# Side-chain replacements in a minibinder against a Flavobacteriales protein

The target was the carboxypeptidase regulatory-like domain-containing protein from a Flavobacteriales bacterium.

Target sequence: MKNLYFILLLLLFFSCSKGPGEGGTSMINGRVIHYTTEYNTQTSTNDTLYFPKAGKDVYIIYGNDIHDIYDDNVETDWNGNFQFDFLRKGEYVIYTYIDSNLTGSVDYDFPVFRNITINDNNSINTVNEFILEN

Starting binder sequence: QNALSNFDREKSKAAIFRLAREQGLGDDDQDLIEAVDNIDQLDDVEAFLLLMRLKRRQERRRKQRRRQRRRRQQ

Modelled complex:
Amino acid sequence: MKNLYFILLLLLFFSCSKGPGEGGTSMINGRVIHYTTEYNTQTSTNDTLYFPKAGKDVYIIYGNDIHDIYDDNVETDWNGNFQFDFLRKGEYVIYTYIDSNLTGSVDYDFPVFRNITINDNNSINTVNEFILEN
Amino acid sequence: QNALSNFDREKSKAAIFRLAREQGLGDDDQDLIEAVDNIDQLDDVEAFLLLMRLKRRQERRRKQRRRQRRRRQQ
Repeated sequence: MKNLYFILLLLLFFSCSKGPGEGGTSMINGRVIHYTTEYNTQTSTNDTLYFPKAGKDVYIIYGNDIHDIYDDNVETDWNGNFQFDFLRKGEYVIYTYIDSNLTGSVDYDFPVFRNITINDNNSINTVNEFILEN
Repeated sequence: QNALSNFDREKSKAAIFRLAREQGLGDDDQDLIEAVDNIDQLDDVEAFLLLMRLKRRQERRRKQRRRQRRRRQQ
């Protein structure tokens, strides 16, 4: 009877593989840099000043779907660096916000996303820097 | 990153309804309630921004709960 081959084939399709999330040996890191632009009346040009942002919230989604609620968040350190530890292989979305200058309202904050894939155990995976208008 | 390149209206609507229920929108949230009730009349950009407003609210709520727990442990 061929039912055993069908059952074995179905088991191959239902193979349990862990997706993205905590419980692995890899990490994702990155950096948040802010900039401001000021007009220089002496040179009649715009000057751009870049600086790291400490205490900035950075969010991670376990998976590739920007519609999902975040799974974890960290704050950047004194040099604008952030890190998510103990990650499994898989796809991730990292995001943070360009903060609004409007008083007290988060409704105007604009998100910036970075997609990244962890392909290997015991790996360090760096997202492209967030370079955000202050 | 182009956030709209990955936009999906049906996923956004599902996430919006889920977040609105979890947050328990009340009398002080009438603009959000109206936007959610009229979601089918929003264009793709407006729907995405509504989703991000609700996600940002959730992020803030979780942050405030973490701050309260830390103060009680001190």

All structures and outcomes below are computed predictions, and none was verified by measurement.

## The N-terminal loop and the arginines of helix 3

Round 1 introduced D8P into the starting binder, the first template. Its loop residue D8 formed a backbone hydrogen bond to target H67. Predicted engagement of the target waned sharply, and the replacement was discarded. P8 rested against H67 without the hydrogen bond, and neighboring contacts rearranged. Proline lacks an amide hydrogen and restricts the backbone, which probably disturbed the loop.

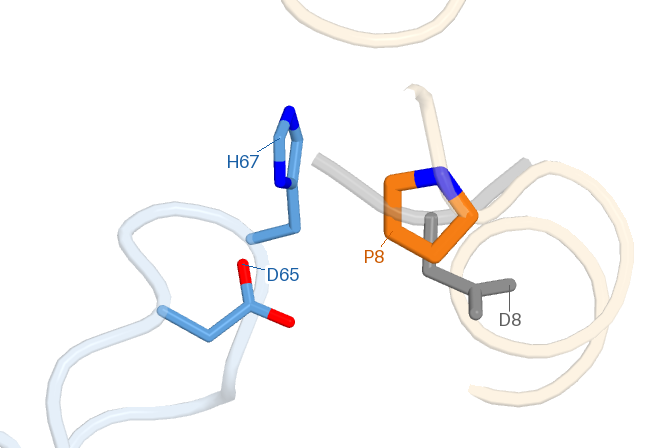
D8P near target D65 and H67, with the old binder laid onto the new pose, the old side chain in gray, the new one in orange and target residues in blue. Only one of the repeated predictions is pictured each time, with dashes for its possible hydrogen bonds; the discussion ignores those that don't recur across predictions.

Round 2 tested R56Y in helix 3, where the arginine lay against target Y97 and V106 and formed salt bridges with D99 and D109. The change was predicted to hurt binding and was dropped. Of those partners, Y56 retained only Y97, suggesting that a neutral ring suited this acidic patch less well than arginine's charged guanidinium group.

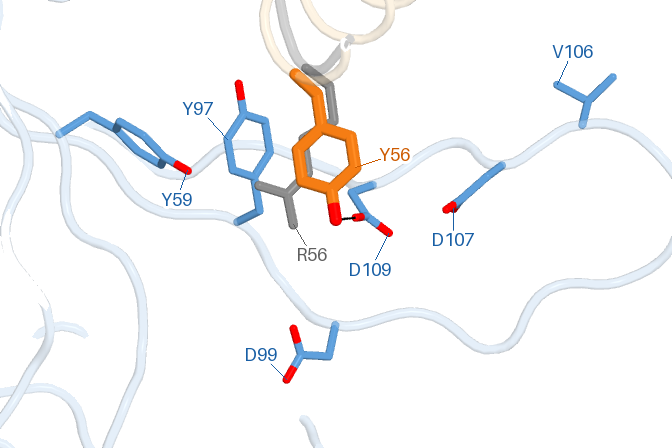
R56Y with target Y97, D99, V106 and D109.

Round 3 made R53N, replacing an arginine that formed a salt bridge with target D107. Computationally, the variant bound unfavorably compared with the template, which was retained. N53 hydrogen-bonded to the D107 backbone and touched target Y108, while binder R56 and R60 left target V106. The new contacts apparently did not make up for those lost.

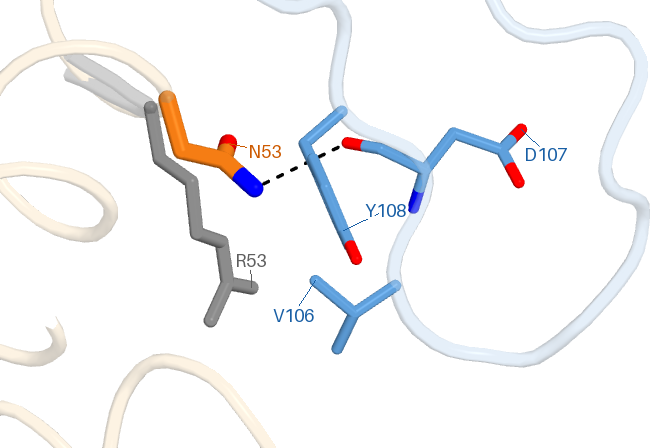
R53N with target V106, D107 and Y108.

Round 4 introduced N6G at a loop residue that leaned on target I66. Modelled binding came out stronger, and the variant became the template. G6 only grazed target I66 and H67, and binder R56 lost its salt bridge to target D99. These contacts did not explain the gain, although glycine may have let the loop adopt a more favorable conformation.

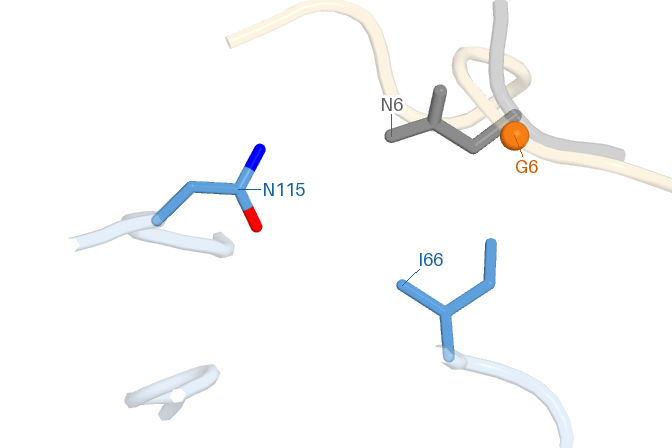
N6G with target I66 and N115.

## The middle of helix 3 and the other helices

Round 5 combined F48I/R57E. Binder F48 sat against target P111 and F113, whereas R57 only brushed target D107. Per the model, the pair probably impaired recognition, and it was not kept. I48 made only marginal contact with target I66, and E57 had no stable partner. Loss of aromatic packing was a plausible cause, but the charge reversal was not tested separately.

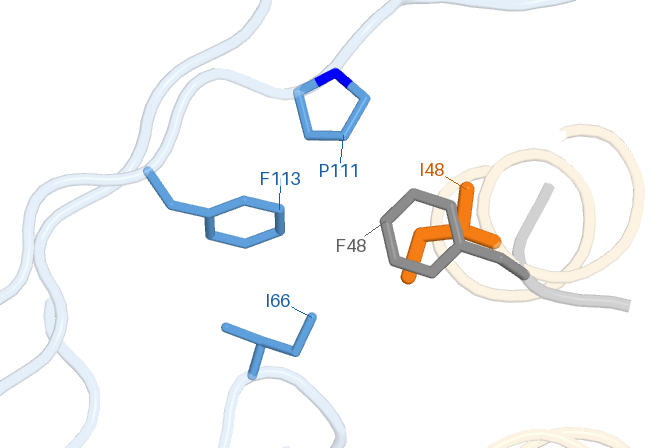
F48I with target I66, P111 and F113.

Round 6 tested L49E/K55L. Binder L49 touched target F110, while K55 hydrogen-bonded to the backbone of target I66 and D68 and lay along I69. Predicted engagement fell steeply, and the template stood. The variant could not be placed reliably on the target, so its contacts were unknown. A charge beside F110, removal of the lysine's hydrogen-bonding amine, or both could have been responsible.

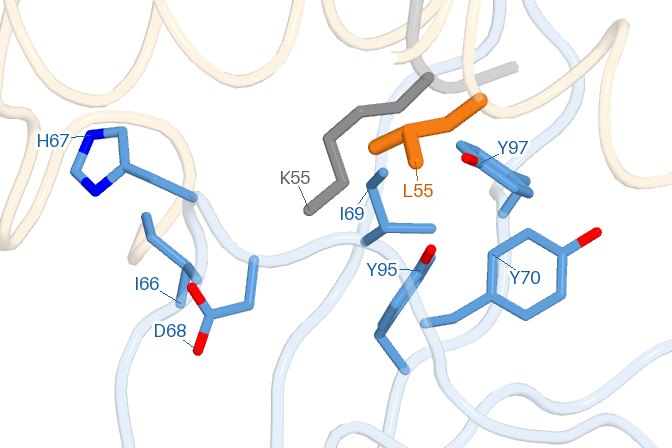
K55L with target I66, H67, D68 and I69.

Round 7 made E34D in helix 2, at a position without persistent target contact. The change was neutral for predicted binding and was not carried forward. D34 likewise found no partner, so shortening this side chain while keeping its charge probably mattered little to the interface.

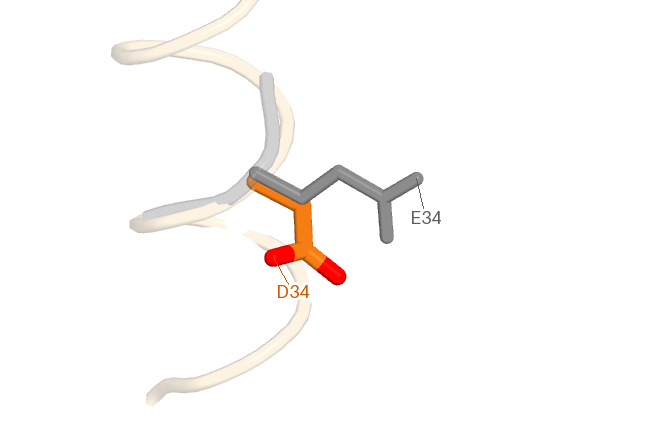
E34D, with no target residue near enough to be drawn.

Round 8 introduced S12A in helix 1, where the serine hydrogen-bonded to target H67. Computationally, the variant bound favorably compared with the template and succeeded it, now carrying N6G/S12A. A12 only skimmed H67, so the contacts offered no explanation. Alanine's greater helix propensity may have outweighed a hydrogen bond of little net value.

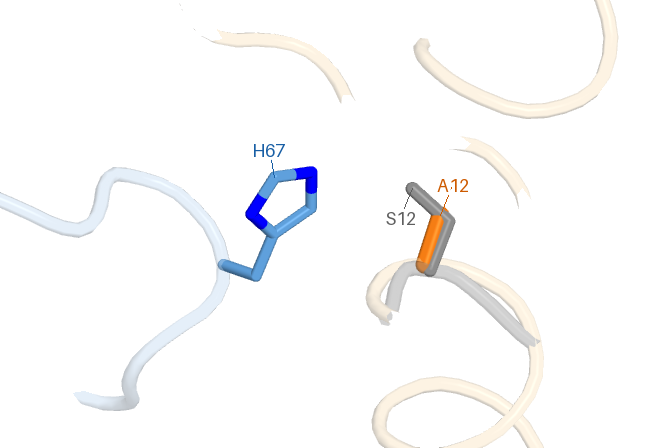
S12A with target H67.

## The target's tyrosine cluster and the interface edges

Round 9 combined M52G/E59A. Binder M52 contacted target Y97, P111 and F113. Binder E59 lay among target Y59, Y70, Y95 and Y97, hydrogen-bonding to Y95 and Y97. Modelled binding came out far weaker than for the template, and the pair was rejected. G52 scarcely reached Y97, and A59 kept only Y59 and Y70. Lost packing, lost hydrogen bonds and a helix loosened by glycine could each have contributed.

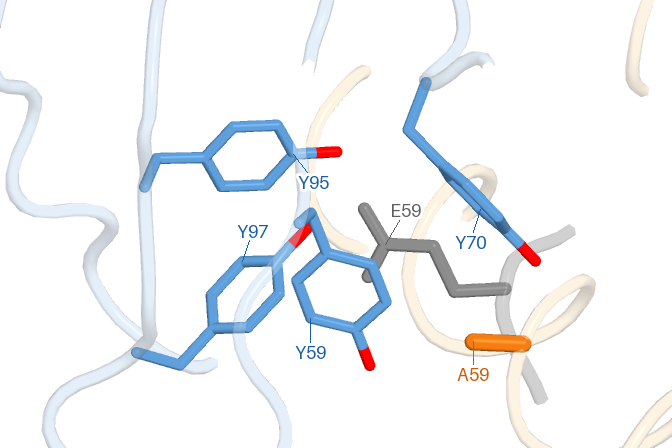
E59A with target Y59, Y70, Y95 and Y97.

Round 10 tested Q1K/R66E. Binder Q1 lightly touched target F113, R114 and N115, and R66 hydrogen-bonded to target N73. Per the model, the pair probably left recognition intact, and the template was unchanged. Neither new residue held a stable contact, suggesting that these peripheral interactions contributed little.

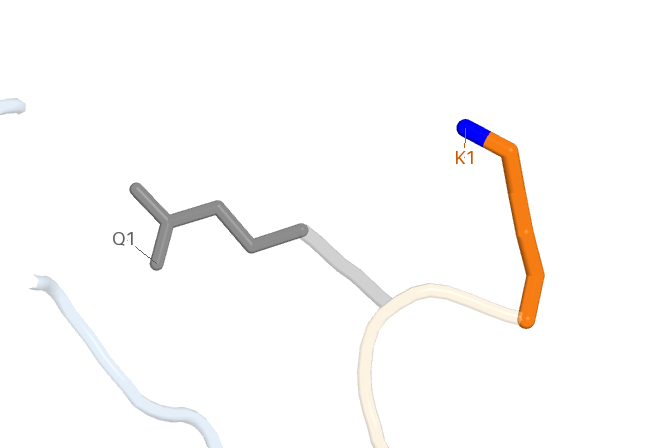
Q1K, with the old binder laid onto the new pose and no target residue near enough to be drawn.

Round 11 made E59N alone, replacing the glutamate bonded to target Y95 and Y97. Predicted engagement waned, and the variant was set aside. N59 hydrogen-bonded to target D57, Y59 and Y70 but no longer reached Y95 or Y97. Binder R53 also lost its salt bridge to target D107, and R56 its bond to target Y59. A carboxylate long enough to accept hydrogen bonds from Y95 and Y97 seemed more valuable than the substitute network.

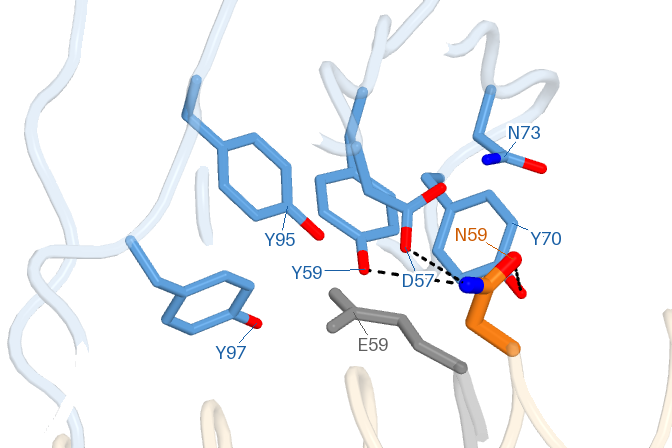
E59N with target D57, Y59, Y70, Y95 and Y97.

Round 12 combined R56L/E59I. In this template, binder R56 hydrogen-bonded to target Y59, lay against Y97 and paired with D109, while binder E59 occupied the tyrosine cluster. The change was predicted to hurt binding severely and was discarded. L56 still touched Y97 and D109, and I59 touched Y59 and Y70, but neither made polar interactions. Although aromatic, this surface apparently needed partners for its hydroxyls and carboxylates. The share of each replacement was not resolved.

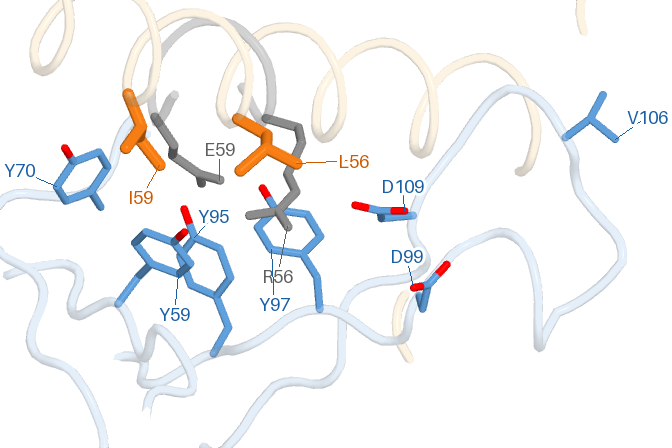
R56L/E59I with target Y59, Y70, Y95, Y97 and D109.

Round 13 introduced M52W at the methionine resting on target Y97, P111 and F113. Computationally, the variant bound comparably to the template and was not adopted. W52 kept Y97 and P111 and exchanged F113 for target Y95. The site therefore seemed able to accommodate a larger hydrophobic side chain without benefiting from it.

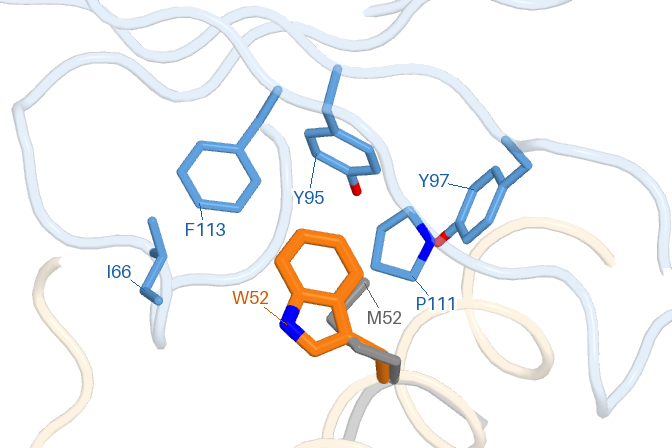
M52W with target Y95, Y97, P111 and F113.

## The target loop around H67

Round 14 made D8N at the residue whose backbone bonded to target H67. Modelled binding came out about equal to that of the template, which kept D8. N8 preserved the hydrogen bond. Together with the proline result, this suggested that the backbone mattered more here than the negative charge.

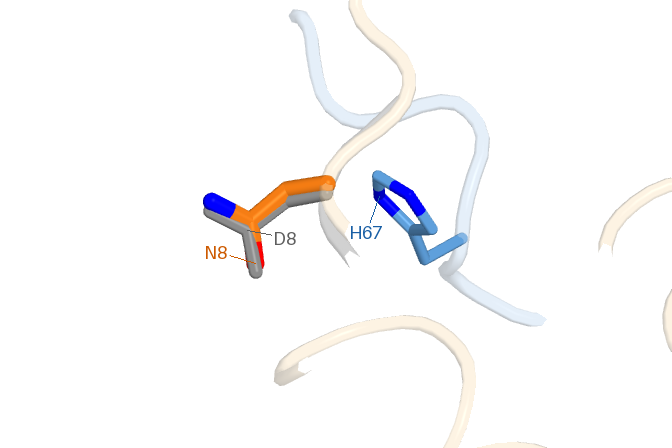
D8N with target H67.

Round 15 tested Q58H/R66H. Binder Q58 lay against target I69, and R66 bonded to target N73. Per the model, recognition probably remained intact, and the pair was not retained. H58 only grazed target I69 and Y70, and H66 had no lasting contact. Binder L19 gained contact with I69, which may have compensated, or the original contacts may simply have been dispensable.

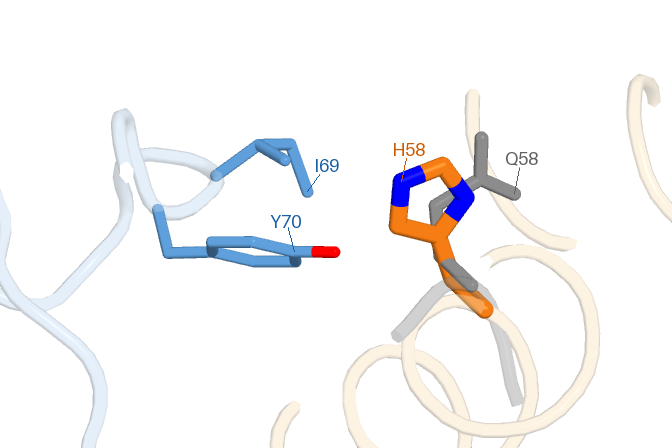
Q58H with target I69 and Y70.

Round 16 introduced K55W, replacing the lysine that bonded to the backbone of target I66 and D68 and touched I69. Predicted engagement dropped sharply, and the replacement was rejected. As in round 6, no reliable bound arrangement emerged. Both results were consistent with a need for a slender side chain whose amine could reach the loop's backbone carbonyls, though tryptophan's bulk may have added to the loss.

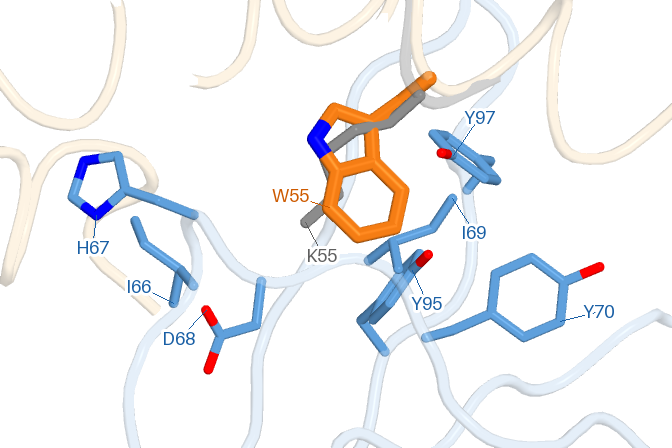
K55W with target I66, H67, D68 and I69.

## The target segment from V106 to F110

Round 17 made R56K at the arginine contacting target Y59, Y97 and D109. The change was predicted to hurt binding and was dropped. K56 kept the Y97 contact and the D109 salt bridge and touched target V106, but lacked the hydrogen bond to Y59. Positive charge alone thus seemed insufficient, probably because arginine's broad guanidinium group could serve several partners at once.

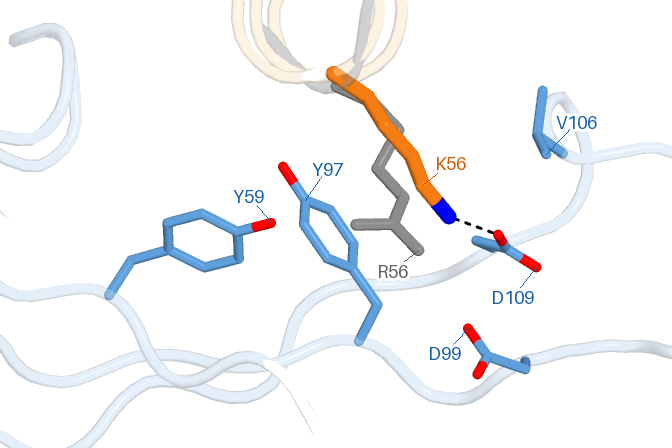
R56K with target Y59, Y97, V106 and D109.

Round 18 combined A15T/R60H. Binder A15, in helix 1, brushed target H67, while R60 touched target V106 and formed a salt bridge with D107. Computationally, the variant bound about as well as the template, which stayed in place. T15 hydrogen-bonded to the H67 backbone, and H60 kept only slight contact with V106. The gain and loss may have cancelled, or both may have been minor.

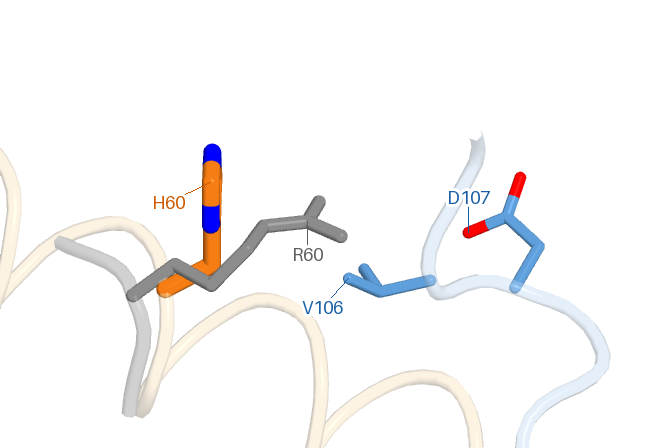
R60H with target V106 and D107.

Round 19 tested L4M/V45F, in the N-terminal loop and helix 3 respectively. Neither original residue contacted the target consistently. Modelled binding came out stronger, and the variant became the template. M4 still had no stable partner, but F45 settled against target F110, as did binder F48. This extended aromatic packing was the likelier source of the gain, although neither replacement was tested alone.

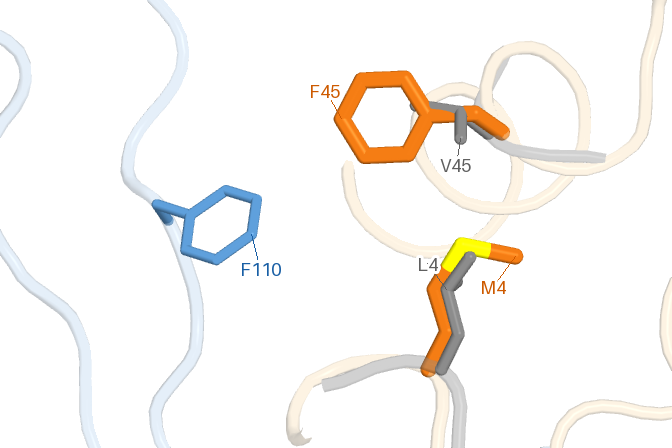
L4M/V45F with target F110.

## The interface as a whole

The best design carried L4M/N6G/S12A/V45F. It was predicted to bind far better than the starting binder, and its interface was modelled with confidence.

Final binder sequence: QNAMSGFDREKAKAAIFRLAREQGLGDDDQDLIEAVDNIDQLDDFEAFLLLMRLKRRQERRRKQRRRQRRRRQQ

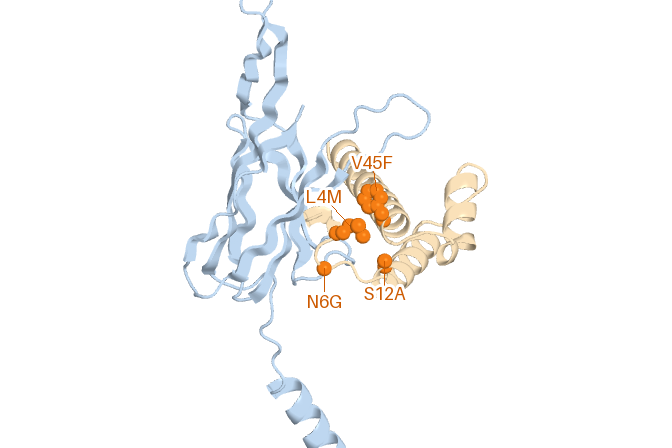
The final complex, with the target in pale blue, the binder in pale orange and side chains that differ from the start as orange spheres.

The predictions favored a binder whose helix 3 presented long, charged side chains at specific positions. Binder K55 bonded to the backbone of target I66 and D68, R56 linked target Y59, Y97 and D109, and E59 reached into the target's tyrosine cluster to bond with Y95 and Y97. Arginine was also preferred to asparagine at binder position 53, although its partner in the final design was target Y108 rather than D107.

Beside this polar center, the predictions favored large hydrophobic residues. Binder F45, F48, L49 and M52 together covered target Y97, F110, P111 and F113, with tryptophan tolerated at position 52. Near target H67, the favored binder had glycine at position 6, alanine at 12 and a backbone able to hydrogen-bond at 8. Binder positions 1, 15, 34, 58, 60 and 66 tolerated the replacements tried, most of them made in pairs.

The predictions disfavored proline at binder position 8 and every variant that replaced K55, R56 or E59, even where the charge was kept or other hydrogen bonds formed. They also argued against smaller side chains at 48 and 52 and an acidic one at 49, though that evidence came only from paired replacements.